# Redesigning a minibinder against a molybdate transport system regulatory protein

The target was a molybdate transport system regulatory protein from Pseudomonadota, possibly just one domain of it.

Target sequence: MKPKVQFRLRIYRDDSIAIGPGKVALLEAIAETGSISAAARQIGMSYRRAWVLIDETNKALSSPAVTTIAGGSHGGGTALTPVGEQLVKHYRAVENTARVAATADIAALTRLLAP

Starting binder: SEEEEEEEEEAILDRLFALYLNPDSRAELIAFIEEIRKSGKAQSPELAEMIEQMLANLEAEEKQQ

All structures and binding outcomes described here were computed, not measured.

## Round 1

E10D with L21N was predicted to impair binding severely. In the starting binder, Glu10 on the first helix formed a salt bridge with target Arg41, hydrogen-bonded to Tyr47 and lay against Ser37, while binder Leu21 rested on target Thr68. The variant could not be placed reliably. Either the shorter acid or the loss of a hydrophobic side chain could have been responsible, and the start remained the incumbent.

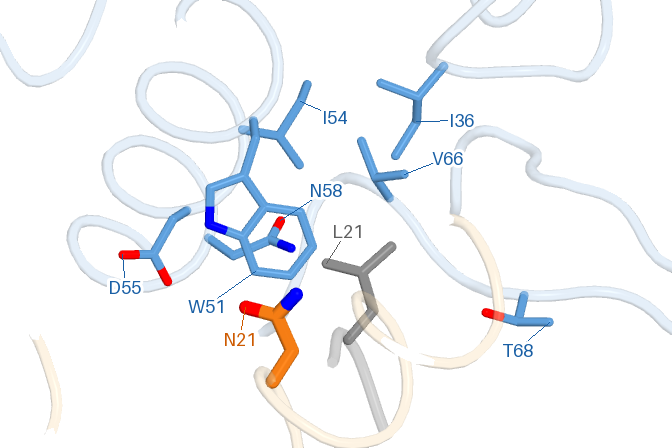
L21N near target Trp51, Val66 and Thr68, with the old side chain in gray, the new one in orange and the target's residues in blue. The close-ups each come from a single predicted structure, whose polar contacts are dashed; the description keeps to bonds found in a majority of the models.

## Round 2

Predicted binding was weaker with E10Y and L13M, and neither was kept. Tyrosine removed the charge that had paired with target Arg41, and a more flexible methionine replaced the leucine lying against target Tyr47. With no dependable model of the complex, I could not tell which mattered.

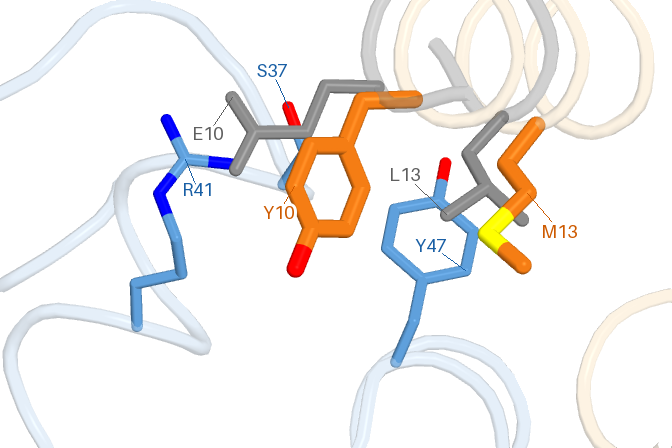
E10Y and L13M with target Ser37, Arg41 and Tyr47.

## Round 3

E10Y, now paired with E61D, left predicted binding about level, so the incumbent stayed. Binder Tyr10 lay against target Ser37 and Arg41 without the old salt bridge or hydrogen bond. On the binder's third helix, Glu61 had only grazed target Lys59, and aspartate made no lasting contact. Glu10's polar interactions therefore looked dispensable, which cast some suspicion on L13M in round 2.

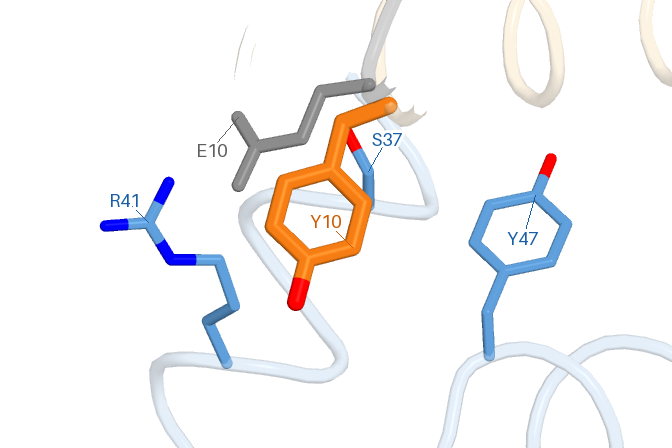
E10Y beside target Ser37, Arg41 and Tyr47.

## Round 4

A18I and Y20P came out far behind in the prediction and were dropped. Binder Ala18 had sat against target Thr68, and Tyr20 had packed on target Trp51 and Asp55, hydrogen-bonding to the latter. No credible pose emerged. Proline removes the ring and disrupts helical hydrogen bonding, making it the natural suspect, although isoleucine may also have crowded Thr68.

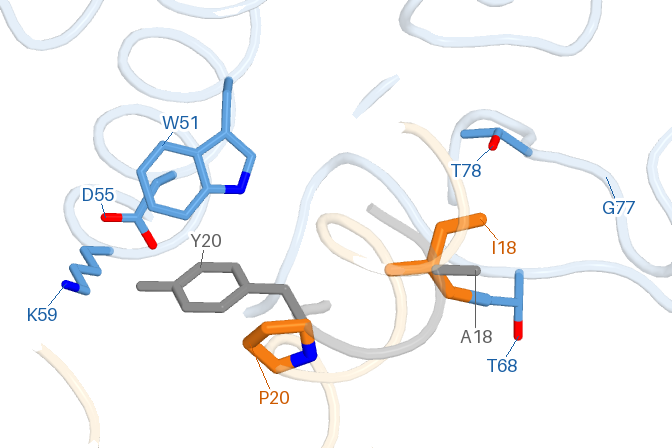
A18I and Y20P near target Trp51, Asp55 and Thr68.

## Round 5

The pair D14L and F17L was predicted to destabilize the complex greatly and was discarded. Binder Asp14 had hydrogen-bonded to target Ser35 and Ser37, including the Ser37 backbone, at the beginning of a target helix. Binder Phe17 had packed on target Ile36 and Trp51. The variant's position was uncertain, but leucine can supply neither those hydrogen bonds nor an aromatic face, so both losses plausibly counted.

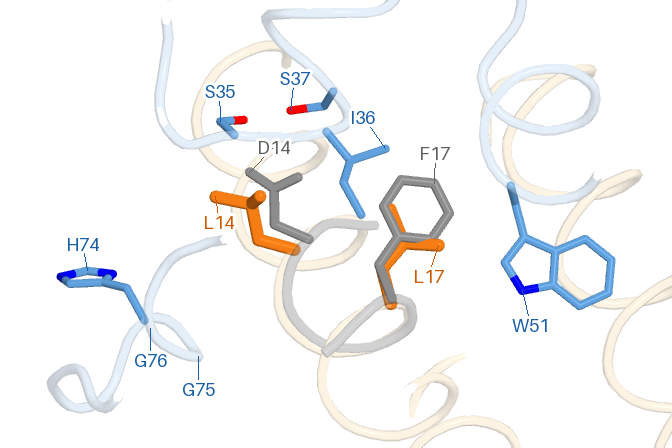
D14L and F17L among target Ser35, Ile36, Ser37 and Trp51.

## Round 6

Y20W with E34K was predicted to improve binding, and this design became the incumbent. Binder Trp20 lacked the tyrosine's hydrogen bond to target Asp55 in this model, but packed on Trp51 and Asp55 and also reached Ile54. Position 34, on the binder's second helix, made no steady target contact as either residue. The broader ring is the likelier explanation, though it was not tested alone. Farther along the interface, binder Glu9 picked up target Tyr47, while Asp14 lost its bond to the Ser37 backbone.

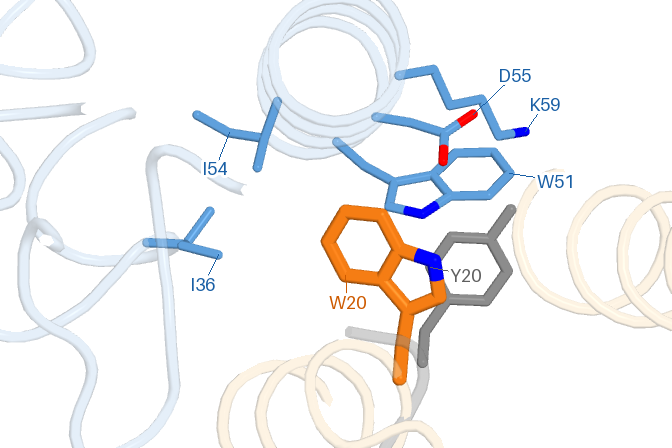
Y20W with target Trp51, Ile54 and Asp55.

## Round 7

D14E and E46I together came out behind the incumbent in the prediction and were not retained. Binder Glu14 kept the hydrogen bonds to target Ser35 and Ser37 and reached the backbone of Ile36 and Ser37, but left His74, which Asp14 had been contacting. Binder Glu46 had hydrogen-bonded to target Ser46 and the Arg48 backbone, whereas isoleucine merely leaned on Tyr47. Since position 14 stayed well connected, I suspected the loss of the acid at 46.

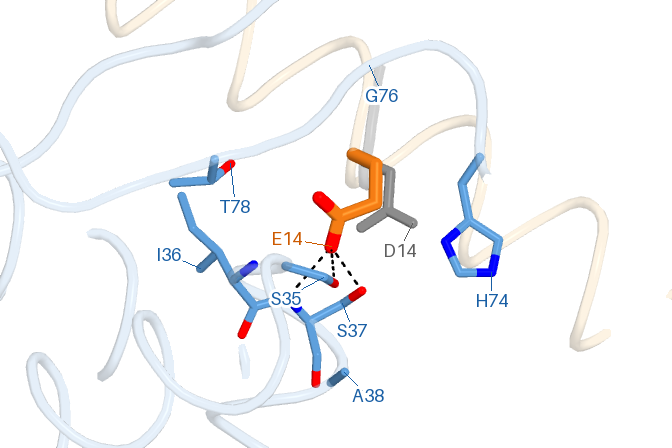
D14E near target Ser35, Ile36, Ser37 and His74.

## Round 8

With L13A and I30A, predicted binding was essentially unchanged, and the incumbent stood. Binder Leu13 had touched target Ser37 and Tyr47. Alanine kept only Tyr47, but binder Asp14 regained the Ser37 backbone and Phe17 moved against Ser37. Binder position 30 had no steady contact before or after. Leucine's bulk at 13 seemed unnecessary, perhaps because its neighbors could compensate.

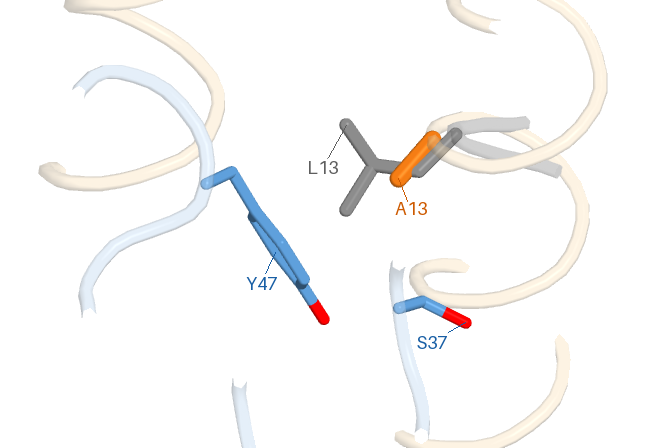
L13A beside target Ser37 and Tyr47.

## Round 9

Predicted binding was much weaker for F17E with E49A, so both were set aside. The first change put a carboxylate where binder Phe17 had met the hydrophobic target residues Ile36 and Trp51. The second removed binder Glu49's salt bridge to target Arg48. The complex could not be modelled with confidence, and burying a charge was probably the costlier change.

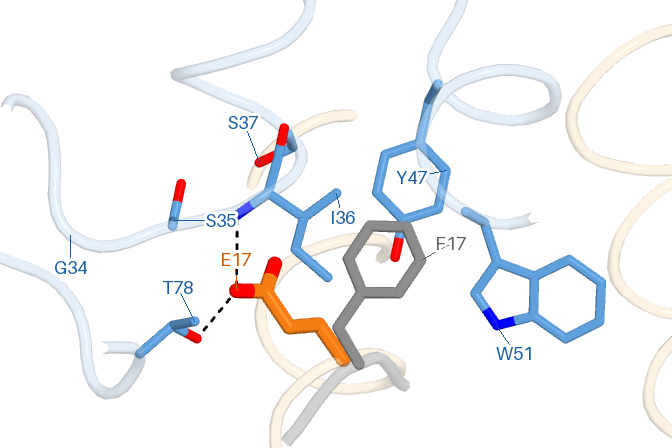
F17E with target Ile36, Tyr47 and Trp51.

## Round 10

W20K and E46D were predicted to impair binding heavily and went no further. Binder Lys20 still touched target Trp51 but gave up Ile54 and Asp55, forming no salt bridge with that acid. Binder Asp46 only brushed target Ser46, Tyr47 and Arg48, without the glutamate's hydrogen bonds. Both sites lost contact, although a slender lysine seemed a particularly poor substitute for an indole ring.

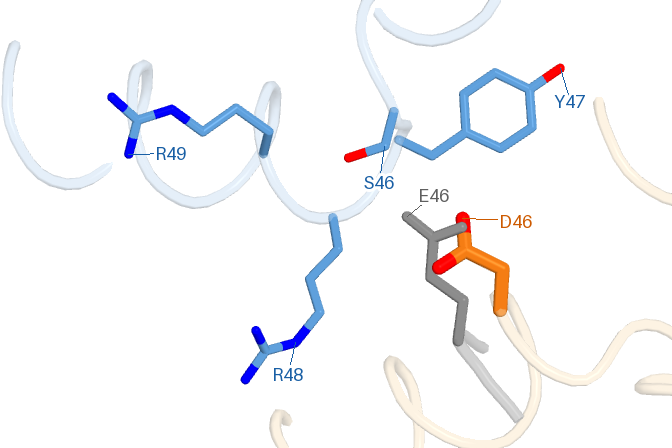
E46D next to target Ser46, Tyr47 and Arg48.

## Round 11

Combining L47A with E61L put the variant far behind in the prediction, leaving the incumbent in place. Binder Leu47 had packed on target Tyr47 and hydrogen-bonded to it through the binder's backbone, and alanine kept neither interaction. Binder position 61 stayed clear of the target. Trimming Leu47 may have cost both direct contact and support for the binder's third helix.

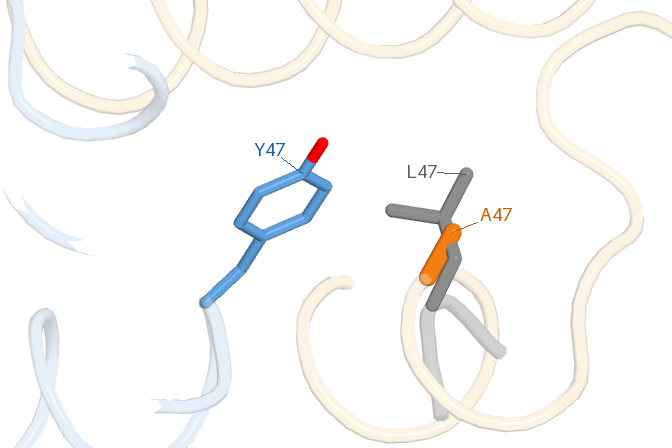
Binder change L47A opposite target Tyr47.

## Round 12

L21R with L47T was predicted to destabilize the complex sharply, and neither was carried forward. Binder Leu21 had lain across target strand residues Val66, Thr67, Thr68 and Thr78, and binder Leu47 against target Tyr47. No reliable pose was found. As in round 1, a polar residue at 21 accompanied a large loss, suggesting that this strand surface prefers a hydrophobic partner, though the threonine could also have hurt.

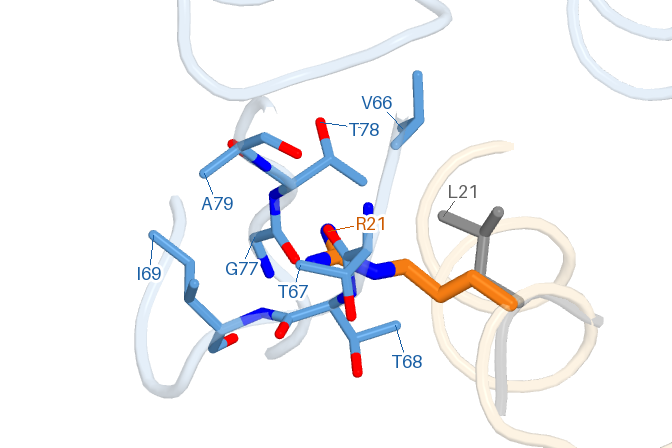
L21R, with the variant laid onto the earlier design's pose, near target Val66, Thr67, Thr68 and Thr78.

## Round 13

Predicted binding was weaker after M54F and E61N, which were not kept. Binder Phe54 packed on target Trp51 just as methionine had, and position 61 remained out of contact. On the binder's first helix, Glu10 took over from Glu9 at target Tyr47. These contacts did not explain the loss, though a rigid ring may fit beside Trp51 less comfortably than methionine.

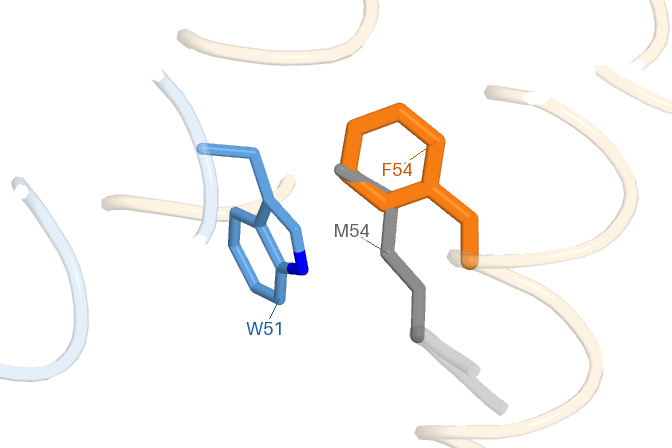
M54F against target Trp51.

## Round 14

F17I with A18G was predicted to impair binding, so the incumbent held. Binder Ile17 still met target Ile36 and Trp51, and Gly18, like alanine, scarcely touched Thr68. With those contacts so similar, the cause may have been poorer filling by a branched side chain, a helix loosened by glycine, or both.

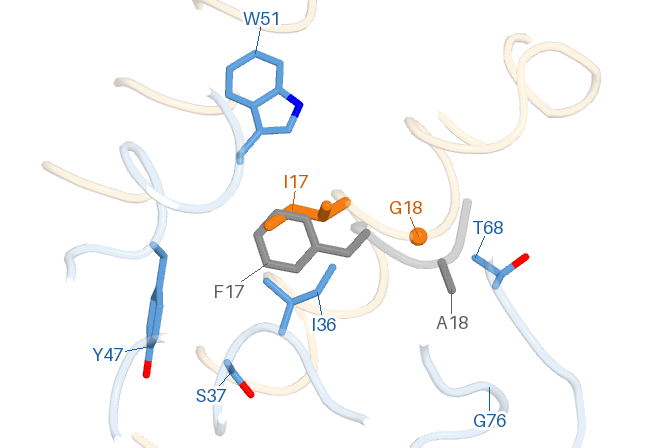
F17I and A18G near target Ile36, Trp51 and Thr68.

## Round 15

E10A and E46D came out ahead in the prediction and formed the new incumbent. Binder Ala10 gave up the salt bridge to target Arg41, consistent with round 3. Binder Asp46 lost the glutamate's hydrogen bond to target Ser46, but packed on Ser46 and Tyr47 and bonded to the backbone of both Tyr47 and Arg48.

Those residues begin a target helix, where free backbone amides suit a short carboxylate. That capping may have helped, as may alanine's preference for helices. The result also suggested that W20K had been the main problem in round 10.

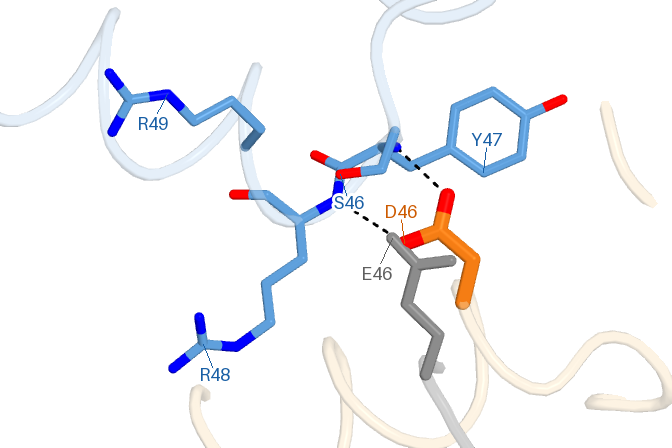
E46D at target Ser46, Tyr47 and Arg48.

## Round 16

The reversion W20Y, together with D24K, was predicted to destabilize the complex and was dropped. Binder Tyr20 recovered its hydrogen bond to target Asp55 and kept Trp51, but lost Ile54. Position 24, in a binder loop, made no steady contact either way. Read alongside round 6, this suggested that the larger ring was worth more than the tyrosine's hydroxyl.

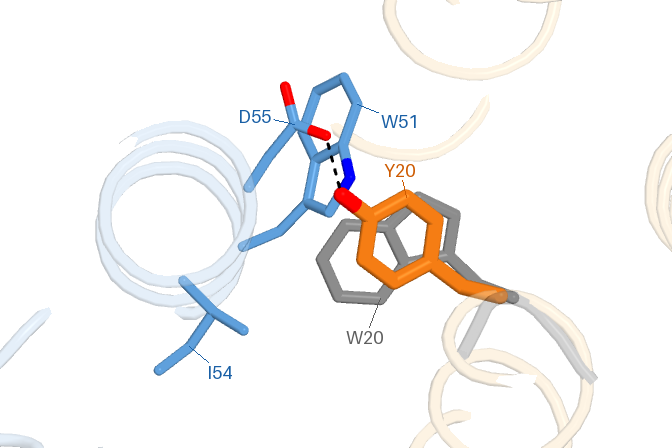
W20Y with target Trp51, Ile54 and Asp55.

## Round 17

Predicted binding was stronger with M50L and Q53E, and both were carried forward. Binder Leu50 touched the same target residues as methionine, namely Tyr47, Arg48 and Trp51. Binder Gln53 had packed on Trp51, and glutamate kept that contact while adding packing and a salt bridge with Arg48. Binder Glu49 and Asn57 also settled against target Arg48 and Trp51, respectively. The charge pair offered the clearest explanation, although the less flexible leucine may have contributed.

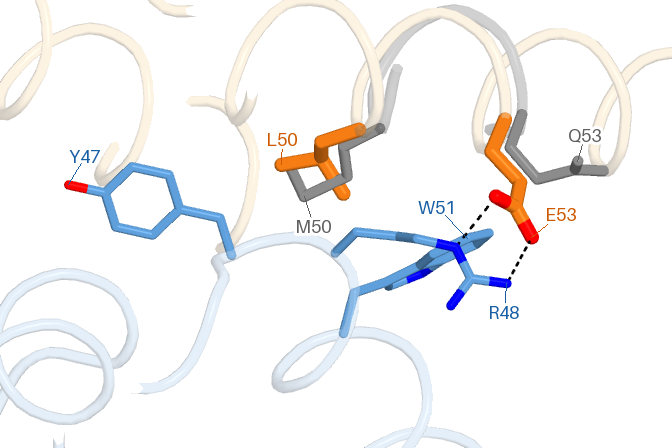
M50L and Q53E beside target Tyr47, Arg48 and Trp51.

## Round 18

L47M with E53N made no appreciable difference to predicted binding, and the incumbent was retained. By now binder Leu47 only grazed target Tyr47, as did methionine. Binder Asn53 replaced the salt bridge to target Arg48 with a hydrogen bond and still packed on Arg48 and Trp51, while Asp46 lost its bond to the Arg48 backbone. A neutral polar partner apparently sufficed, which tempers the charge argument from round 17.

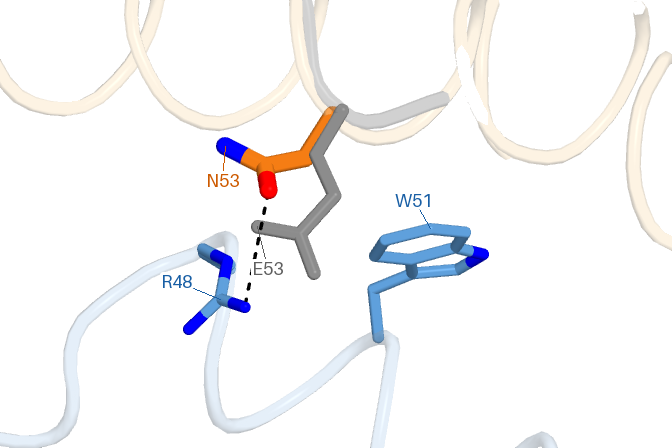
E53N near target Arg48 and Trp51.

## Round 19

L13A, this time with N57V, was predicted to improve binding, and the pair was kept. Binder Ala13 again retained target Tyr47 and released Ser37. Binder Asp14 packed on Ser37 and bonded to its backbone, and Phe17 reached Tyr47, although Trp20 lost target Ile54 and Leu21 lost Val66. Binder Val57 replaced asparagine against target Trp51, giving the ring a nonpolar neighbor. Since L13A had shown no gain in round 8, valine may have been the larger contributor, but the backgrounds differed.

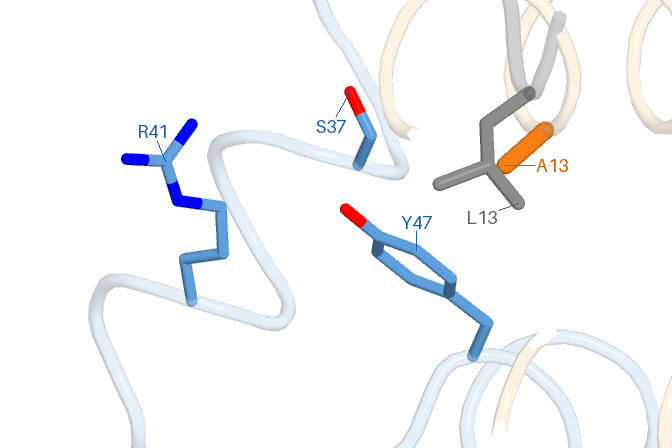
L13A with target Ser37, Arg41 and Tyr47.

## The final design and what the predictions favor

The round 19 design was the best overall, with a confidently modelled interface and predicted binding far stronger than at the start. It carried E10A, L13A, Y20W, E34K, E46D, M50L, Q53E and N57V.

Final binder: SEEEEEEEEAAIADRLFALWLNPDSRAELIAFIKEIRKSGKAQSPDLAELIEEMLAVLEAEEKQQ

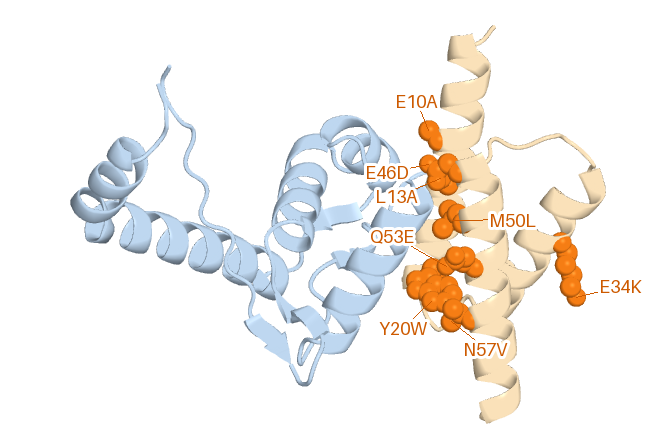
The whole final complex, with the target in pale blue, the binder in pale orange and the side chains that differ from the start as orange spheres.

The predictions favored a hydrophobic enclosure around target Trp51, built from binder Phe17, Trp20, Leu50, Met54 and Val57. Aromatic rings were preferred at 17, which also met target Ile36 and Tyr47, and at 20, where tryptophan ended up hydrogen-bonded to target Asp55. Aliphatic side chains suited 50, 54 and 57, with leucine at 21 covering target Thr68.

Around this core, the models favored short acids at the beginnings of two target helices: binder Asp14 at Ser35 and Ser37, and binder Asp46 at the backbone of Tyr47 and Arg48. Binder Glu49 and Glu53 paired with target Arg48, though asparagine also served at 53. Alanine sufficed at binder positions 10 and 13, with Glu7 supplying the final salt bridge to target Arg41.

Because the changes came in pairs, the cautions are inferences. The predictions argued against replacing the rings at binder positions 17 and 20 with charged or smaller residues, making 14 or 46 hydrophobic, making 21 polar, shrinking 47, putting a ring at 54, or introducing proline or glycine into the first helix.